Student: What is the target, and where does the binder sit?

Tutor: It is an NTF2 domain-containing protein from Pneumocystis, possibly just one domain of it. The site combines helices, strands and loops, including the end of the chain.

Student: Here is the target sequence: MSEYRNLIDVISKGAESFINIFFKCMDNNRDILHQFYRPFSTIVWNGNAFVGLSYAEFVKRLPNSHHEVQSFDCHPIISSMNQDGTCTIILVVSGSVQYGNESQLRGFSIWKDQELII

And the starting binder, a nanobody: QVQLQESGGGLVQPGGSLRLSCAASGRTSNIALGSWFRQAPGKEREFVATANLVYGRTFYADSVQGRFTVSRDNAKNTVYLQMNSLKPEDTAVYYCAIRKGIGLFLSDYYWGQGTQVTVSS

Folding the sequences together gives this model.
Amino acid sequence: MSEYRNLIDVISKGAESFINIFFKCMDNNRDILHQFYRPFSTIVWNGNAFVGLSYAEFVKRLPNSHHEVQSFDCHPIISSMNQDGTCTIILVVSGSVQYGNESQLRGFSIWKDQELII
Amino acid sequence: QVQLQESGGGLVQPGGSLRLSCAASGRTSNIALGSWFRQAPGKEREFVATANLVYGRTFYADSVQGRFTVSRDNAKNTVYLQMNSLKPEDTAVYYCAIRKGIGLFLSDYYWGQGTQVTVSS
């Protein structure tokens, strides 16, 4: 119980840090987003599924953005570690985004698997 | 952006030892994992060992547990693989691989070019 709670605390802090970096890159420097994806990584952006680097390439075609994260959830897969001792988590993020010079905010949601060092 | 060079491979008799080195150059900041993989002819590349450079943990494939030790030299951006009690089954090209850290999250692997290890009598 306490080992699992300690893991959850580490993962939550790590996920928060990753989310901040990820959306700063999304808003300010999309060219480096490929570093967040492996060839078989998955992401669901607003219900649209992407595999590998295709999401990073897709995002380059979107208007300039400003994201505000309103909530996130993360869930580790405790039953197995990856062979290199990392842990894969499921990350779900939602909030609002402003595109270009639009005054109106849009909702967004992203579902992503992510490997985490522990 | 980061370049890896393995060294220390060669021909050795069964029961012998070798020490592989992996020197990182270029943009070496934020390296979080140092790993070794190997590929025998006609087989898929397989995991051998990982050093977690953030928390200091090590992980090994079952086939090498107790015989191989992965370590690092913090000052030199170098990861080592000490291979003891070598068997013919350990014959392969050994690849160094690293992952950089973004907070607690990891990049994809950056790969070295490989070094040949041959164990035969």

Tutor: Numbering is sequential along each chain, with no antibody scheme. Every structure and binding effect here is a computed estimate, not a measurement.

Student: Is the p.Leu33Lys/p.Leu104Arg candidate worse at binding than the starting baseline?

Tutor: No, it is predicted to be equivalent, so the baseline stays. In CDR1, Lys33 forms a salt bridge with target Asp84. In CDR3, Arg104 trades packing on target Gly14 for Val10 and Ile117. Binder Tyr109 loses its hydrogen bond to target Asp84, which may offset the gains.

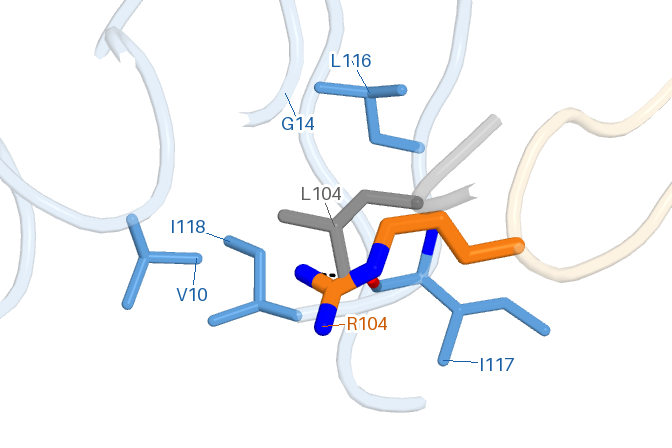
p.Leu104Arg near target Val10, Gly14 and Ile117, with the old side chain gray, the new one orange and target residues blue. Throughout, dashed lines are the polar contacts of just the one model drawn; the text follows the consensus of the predictions, so the two can differ.

Student: Is the effect of p.Arg57Tyr/p.Phe105Ile/p.Leu106Phe on affinity positive, negative or null?

Tutor: Negative, by prediction, and no reliable pose emerges. In the baseline, CDR2's Arg57 hydrogen-bonds to the backbone of target Ile118. In CDR3, Phe105 nestles among target Ala15, Phe18, Ile89 and Leu116, while Leu106 rests on target Thr86 and Ile117. Any of the substitutions could be responsible.

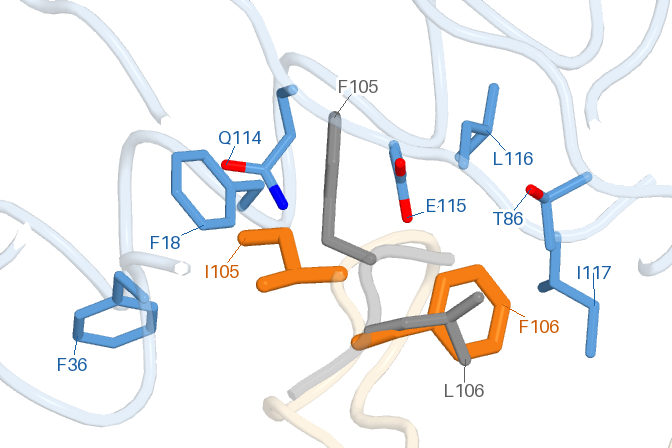
p.Phe105Ile/p.Leu106Phe laid onto the baseline pose, near target Phe18, Thr86 and Ile117.

Student: Give me a call on p.Thr50Tyr: keep, cut or indifferent?

Tutor: Cut; predicted binding worsens. CDR2's small Thr50 lies against target Asp84, and with tyrosine the placement becomes uncertain. The ring may be too large for that space.

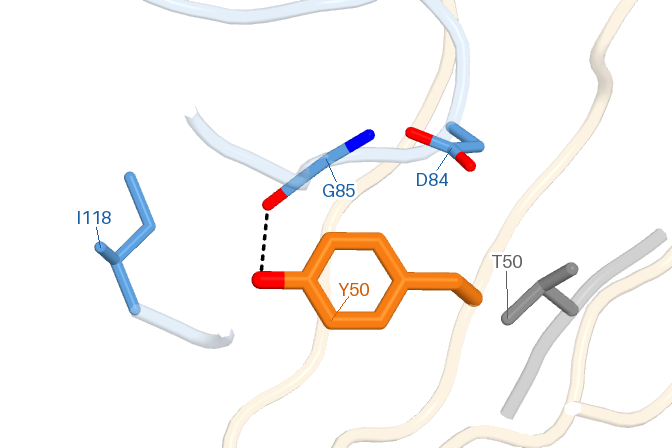
p.Thr50Tyr near target Asp84, Gly85 and Ile118.

Student: Is p.Asp108Glu likely to harm binding?

Tutor: No, it is predicted to be neutral, and we leave it. CDR3's Asp108 has a salt bridge with target Arg38; the longer glutamate only packs against Arg38 and Pro39. That charge pair appears dispensable.

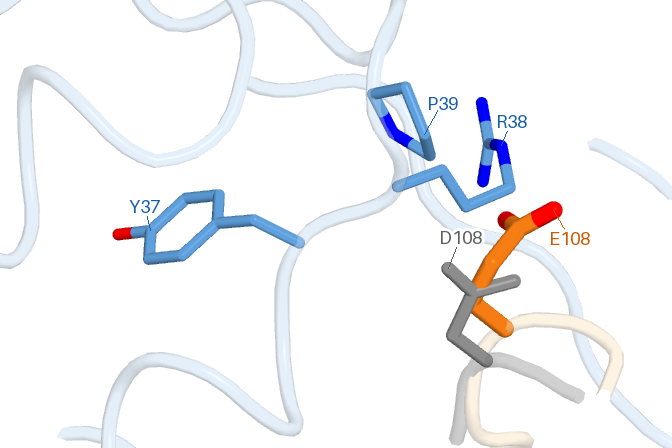
p.Asp108Glu beside target Tyr37, Arg38 and Pro39.

Student: Does p.Leu104His/p.Ser107Thr/p.Asp108His bind worse than the baseline?

Tutor: No, better in the model, so it becomes the baseline. His104 keeps leucine's backbone pairing with target Ile117, adds a hydrogen bond to that backbone, and reaches target Val10. Thr107 sits more closely on target Gln35, and His108 leaves target Arg38 to pair backbones with Gln35. Binder Leu106 also gains backbone bonds to target Gln114 and Glu115. Closer backbone pairing may explain the gain, though no single substitution can take credit.

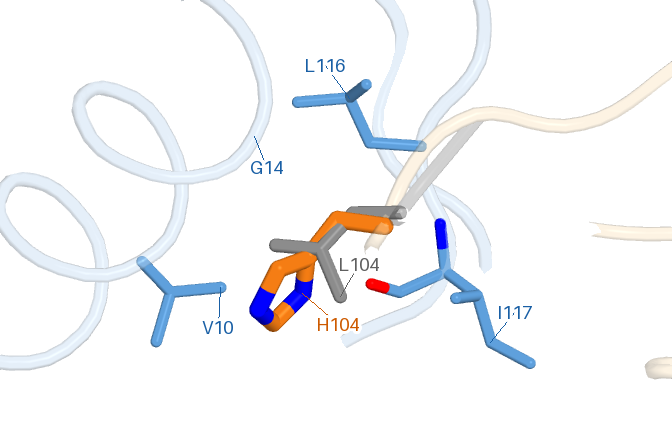
p.Leu104His near target Val10, Gly14 and Ile117.

Student: What sign does the effect of p.Leu33Phe/p.Phe105Leu/p.Tyr110Lys have?

Tutor: Strongly negative in the prediction, with no dependable pose. In this baseline, Leu33 touches target Ile117, Phe105 lies against target Phe18, Ile21 and Phe36, and CDR3's Tyr110 grazes target Gln35. Losing the CDR3 rings could cost packing, or the new CDR1 ring could crowd the interface.

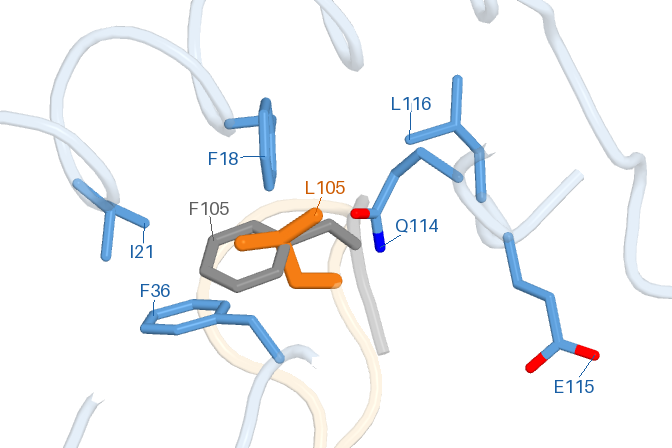
p.Phe105Leu near target Phe18, Ile21 and Phe36.

Student: Keep, cut or indifferent on p.Tyr55Arg?

Tutor: Keep; predicted binding improves greatly, giving a new baseline. CDR2's Tyr55 lies on target Ile117 and Ile118, whereas arginine touches only Ile118. Elsewhere, binder Phe105, Thr107 and His108 gain packing on target Ile11, Phe18 and Phe36, respectively. A flexible, positive side chain may suit the chain end and let CDR3 settle, but the local contacts alone don't explain so large a gain.

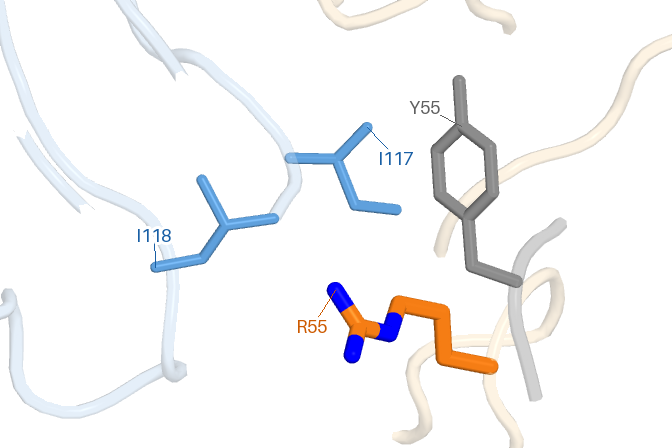
p.Tyr55Arg beside target Ile117 and Ile118.

Student: Is p.Ala32Tyr/p.Leu106Phe likely to be harmful?

Tutor: Yes, predicted binding falls sharply, and the pose is unresolved. CDR1's Ala32 only brushes target Ile117, while Leu106 fits against target Thr86 and Glu115 through Ile117. Both substitutions add bulk near the same target segment, so crowding is plausible.

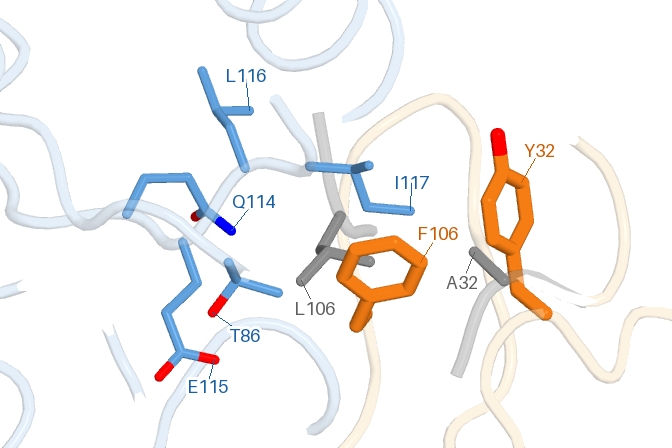
p.Ala32Tyr/p.Leu106Phe near target Thr86, Glu115 and Ile117.

Student: Is the p.Arg99Val candidate a worse binder?

Tutor: No, it is modelled as equivalent, and the baseline stands. CDR3's Arg99 pairs with target Glu115 but also sits near the positive target Arg38. Valine makes no lasting contact, and binder Tyr109 picks up a hydrogen bond to target Glu115. Losing an attraction and a repulsion together may roughly cancel out.

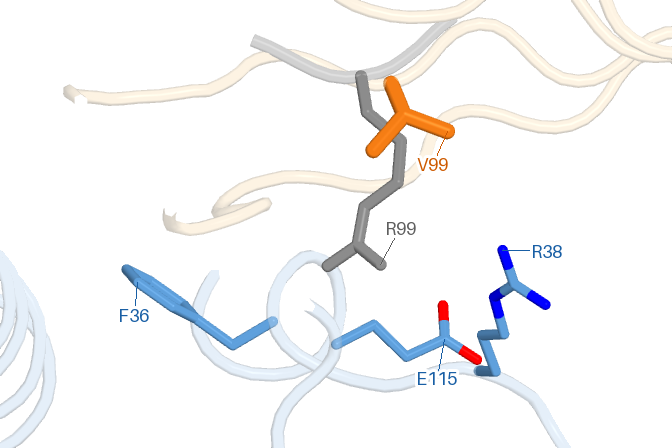
p.Arg99Val near target Phe36, Arg38 and Glu115.

Student: Positive, negative or null for p.Tyr110Gln?

Tutor: Negative, with a large predicted loss. Tyr110 leans on target Gln35, while glutamine finds no stable partner, and binder His108 comes off target Phe36. That is a big effect for a modest contact, so tyrosine may also support the shape of CDR3.

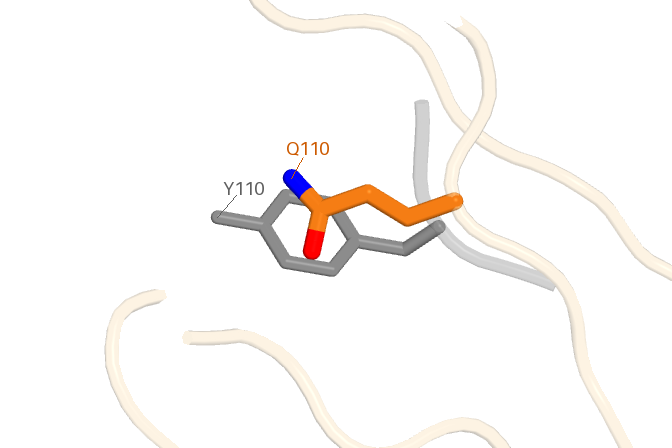
p.Tyr110Gln with the old binder laid onto the new pose and no target residue close enough to draw.

Student: What is your call on p.Phe59His/p.Ile102Trp/p.Tyr109Trp?

Tutor: Cut; computed binding worsens markedly. In CDR2, His59 keeps phenylalanine's contacts with target Asp84 and Gly85. In CDR3, Trp102 keeps target Ile21 but exchanges Ser17 for Gln35 and Phe36. Trp109 gives up tyrosine's hydrogen bonds to target Gln35 and Arg38, and packing on target Ile11 and Phe18 disappears too. The big rings may unseat the loop.

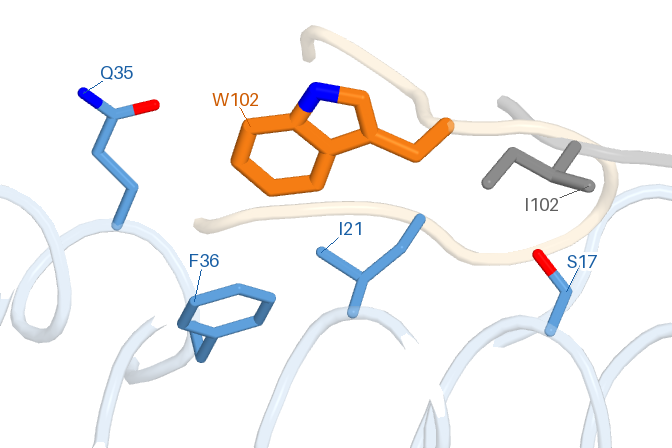
p.Ile102Trp among target Ser17, Ile21, Gln35 and Phe36.

Student: Would p.Leu106Glu harm binding?

Tutor: Yes, severely by prediction, leaving no credible pose. Leu106 packs against target Leu116 and Ile117 while its backbone bonds to target Gln114 and Glu115. Glutamate would put a charge against those oily side chains and close to the negative Glu115, probably a poor fit on both grounds.

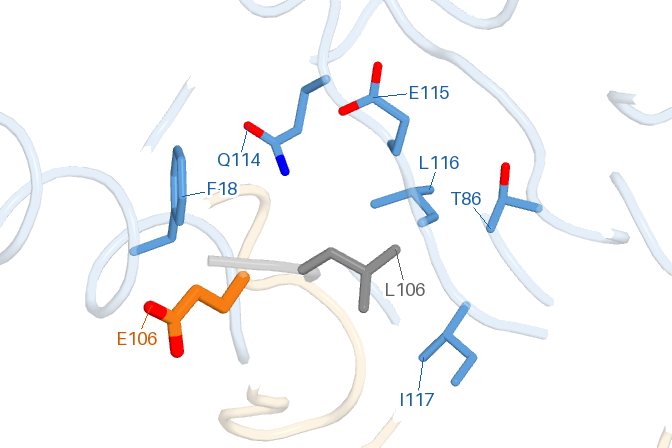
p.Leu106Glu laid onto the baseline pose, near target Glu115, Leu116 and Ile117.

Student: Is p.His104Leu/p.His108Asp/p.Tyr109Asp worse than the baseline?

Tutor: Yes, it is predicted to be worse. Leu104 retains backbone pairing with target Ile117 but loses histidine's extra hydrogen bond and its packing on target Leu7 and Val10. Asp108 leaves target Phe36. Asp109 forms a salt bridge with target Arg38, which apparently cannot make up for the lost packing and hydrogen bonds.

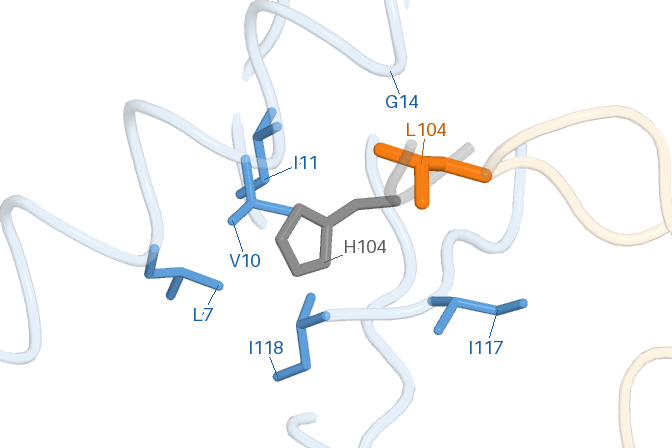
p.His104Leu near target Leu7, Val10 and Ile117.

Student: Which way does p.Phe105Tyr/p.Leu106Phe/p.Tyr109Glu move affinity?

Tutor: Far downward in the model, with no trustworthy placement. It adds a hydroxyl to a ring surrounded by target Ile11, Phe18, Ile89 and Leu116, enlarges Leu106, and removes the ring lying along target Gln35, Tyr37 and Arg38. Every candidate with Phe106 has lacked a clear pose, though always with other substitutions present.

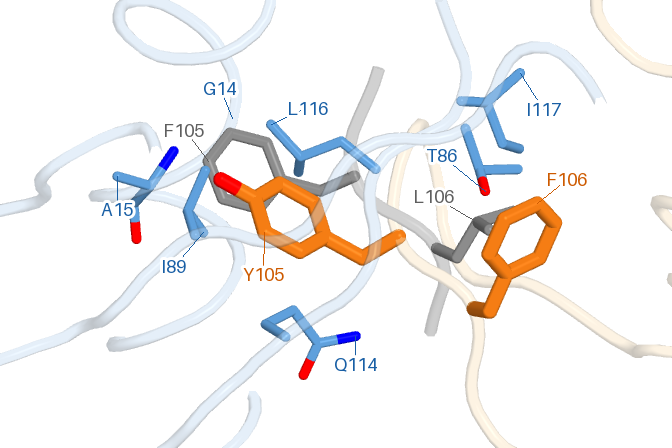
p.Phe105Tyr/p.Leu106Phe near target Ala15, Ile89, Leu116 and Ile117.

Student: Do we keep or cut p.Ala32Leu/p.Phe59Gln, or is it indifferent?

Tutor: Cut; predicted binding weakens. Leu32 packs more closely on target Ile117, but Gln59 loses target Asp84 and retains only Gly85. CDR3 also loses contact with target Ile11 and, through Thr107, with target Phe18. Either substitution might disturb how the loop sits.

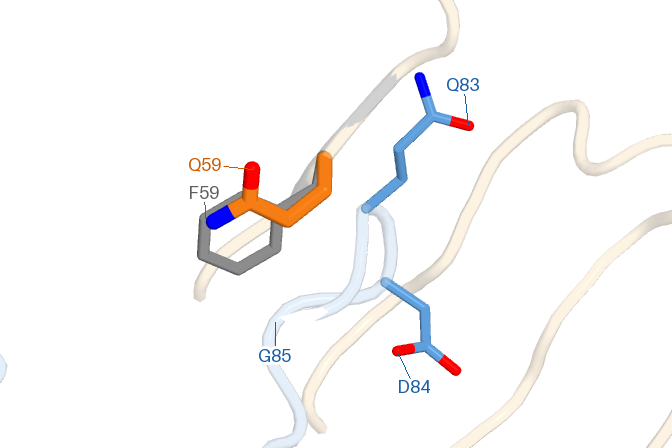
p.Phe59Gln near target Gln83, Asp84 and Gly85, with the old binder laid onto the new pose.

Student: Is p.Arg55Tyr/p.Leu106Val/p.Tyr109Arg likely to do harm?

Tutor: Yes, a great deal in the prediction, and the pose shifts. Tyr55 returns to target Ile117. The shorter Val106 loses target Leu116 and the backbone bond to Gln114, while Arg109 abandons target Gln35 through Arg38 for a salt bridge with Asp84. Undoing the earlier gain at position 55 probably contributes.

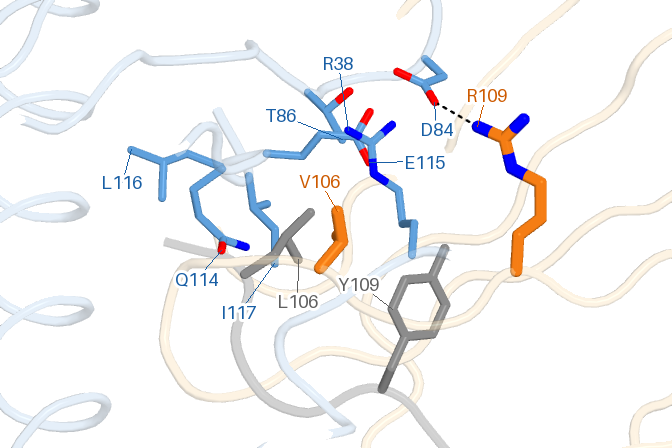
p.Leu106Val/p.Tyr109Arg near target Arg38, Asp84, Glu115 and Ile117.

Student: Does p.Arg55Ser/p.Ile102Lys/p.Phe105Tyr bind less well?

Tutor: Yes, the model expects weaker binding. Ser55 loses target Ile118, and Lys102 leaves target Ile21, only skimming Ser17. Tyr105 moves from the pocket around target Ala15, Ile89 and Leu116 toward Ser17, Ile21 and Phe36. Its hydroxyl may be unwelcome in that pocket, though its share of the loss is unknown.

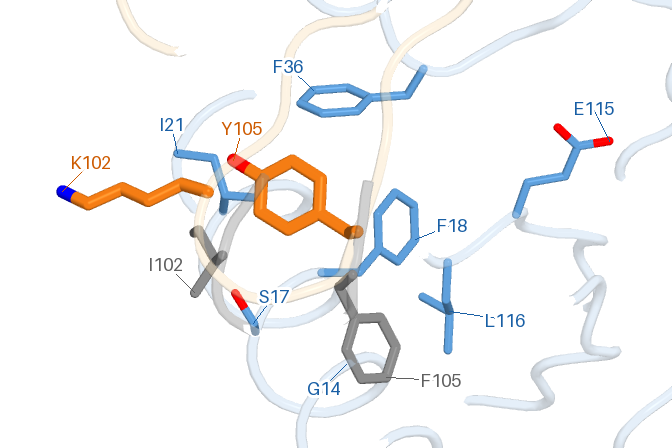
p.Ile102Lys/p.Phe105Tyr near target Ser17, Phe18, Ile21 and Phe36.

Student: Is the effect of p.Phe59Met/p.Leu106Ile positive, negative or null?

Tutor: Positive, by prediction, and this becomes the baseline. Met59 still covers target Asp84 and Gly85. Ile106 sheds packing on target Thr86 and Leu116 but preserves the backbone bonds to Gln114 and Glu115. Binder Arg99 escapes target Arg38 and adds a salt bridge with Asp84, while binder Tyr109 gains target Phe36 and Glu115. Isoleucine's preference for extended backbones may help, but the two substitutions cannot be separated.

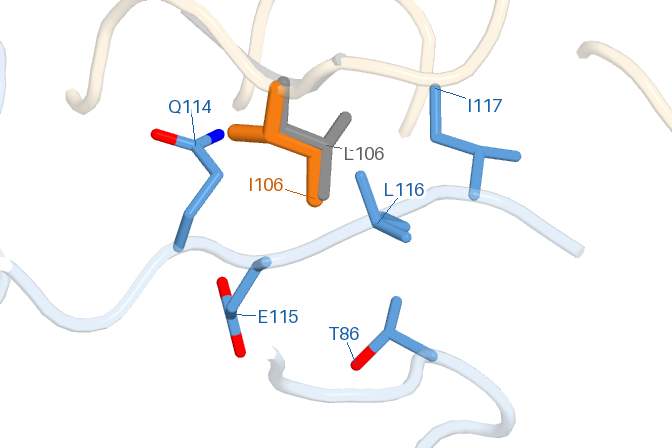
p.Leu106Ile beside target Gln114, Glu115 and Ile117.

Student: And your call on p.Arg57Ile/p.Arg99Ser/p.Tyr110Phe?

Tutor: Cut; modelled binding worsens. Ile57 loses the hydrogen bond to target Ile118, and Ser99 loses the salt bridges with target Asp84 and Glu115. Phe110 still lies on target Gln35 but has no hydroxyl to bond with it. These polar losses probably add up. Arg99 was replaceable earlier, but its surroundings have since changed.

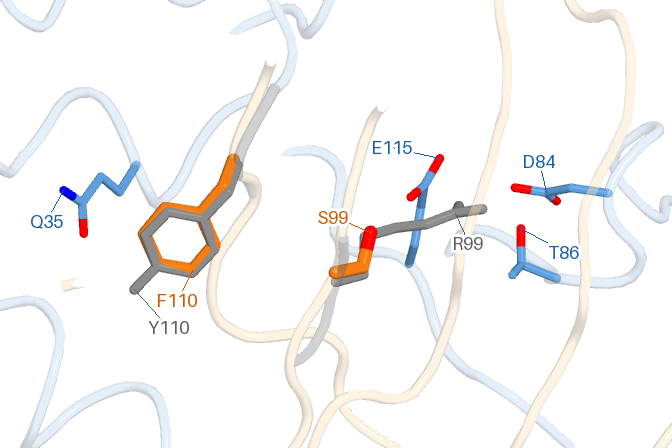
p.Arg99Ser/p.Tyr110Phe near target Gln35, Asp84 and Glu115.

Student: Which design is best overall?

Tutor: The one carrying p.Tyr55Arg/p.Phe59Met/p.Leu104His/p.Leu106Ile/p.Ser107Thr/p.Asp108His. It is predicted to bind far better than the start, with a confidently modelled interface.

Its sequence is: QVQLQESGGGLVQPGGSLRLSCAASGRTSNIALGSWFRQAPGKEREFVATANLVRGRTMYADSVQGRFTVSRDNAKNTVYLQMNSLKPEDTAVYYCAIRKGIGHFITHYYWGQGTQVTVSS

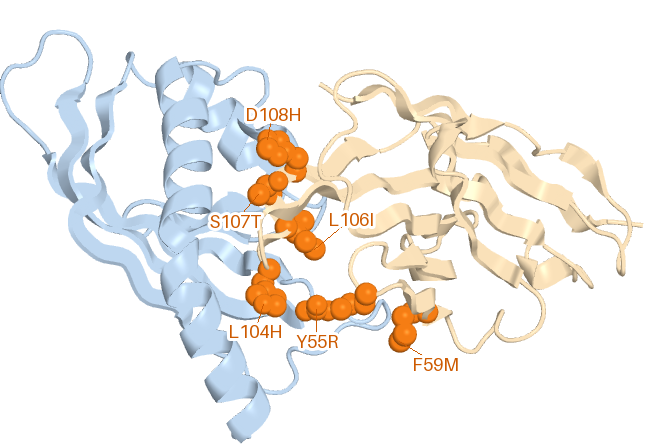
The whole final complex, with the target pale blue, the binder pale orange and side chains that differ from the start as orange spheres.

Student: So what does this target want from a binder?

Tutor: The predictions favor a CDR3 that pairs its backbone with target Gln114, Glu115 and Ile117 while packing against the neighboring helices. On the binder, that means Phe105 in the hydrophobic pocket, a medium-sized aliphatic residue such as isoleucine at 106, and a hydrogen-bonding side chain such as histidine at 104. Binder Ile102, Thr107 and His108 cover target Ile21, Phe18 and Phe36, and tyrosines at 109 and 110 hold the region around target Gln35.

In CDR2, they favor arginines at 55 and 57, bonding to the backbone of target Ile118, with a small residue at 50 and a nonpolar one at 59 against target Asp84.

The clearest things to avoid, each tested alone, are glutamate at 106, tyrosine at 50 and glutamine at 110. Replacing Phe105 or Tyr109, enlarging Ala32 and putting a ring at 106 also look unfavorable, but only on evidence from combined substitutions. A new salt bridge is no guarantee of better predicted binding, especially when it costs packing or backbone pairing.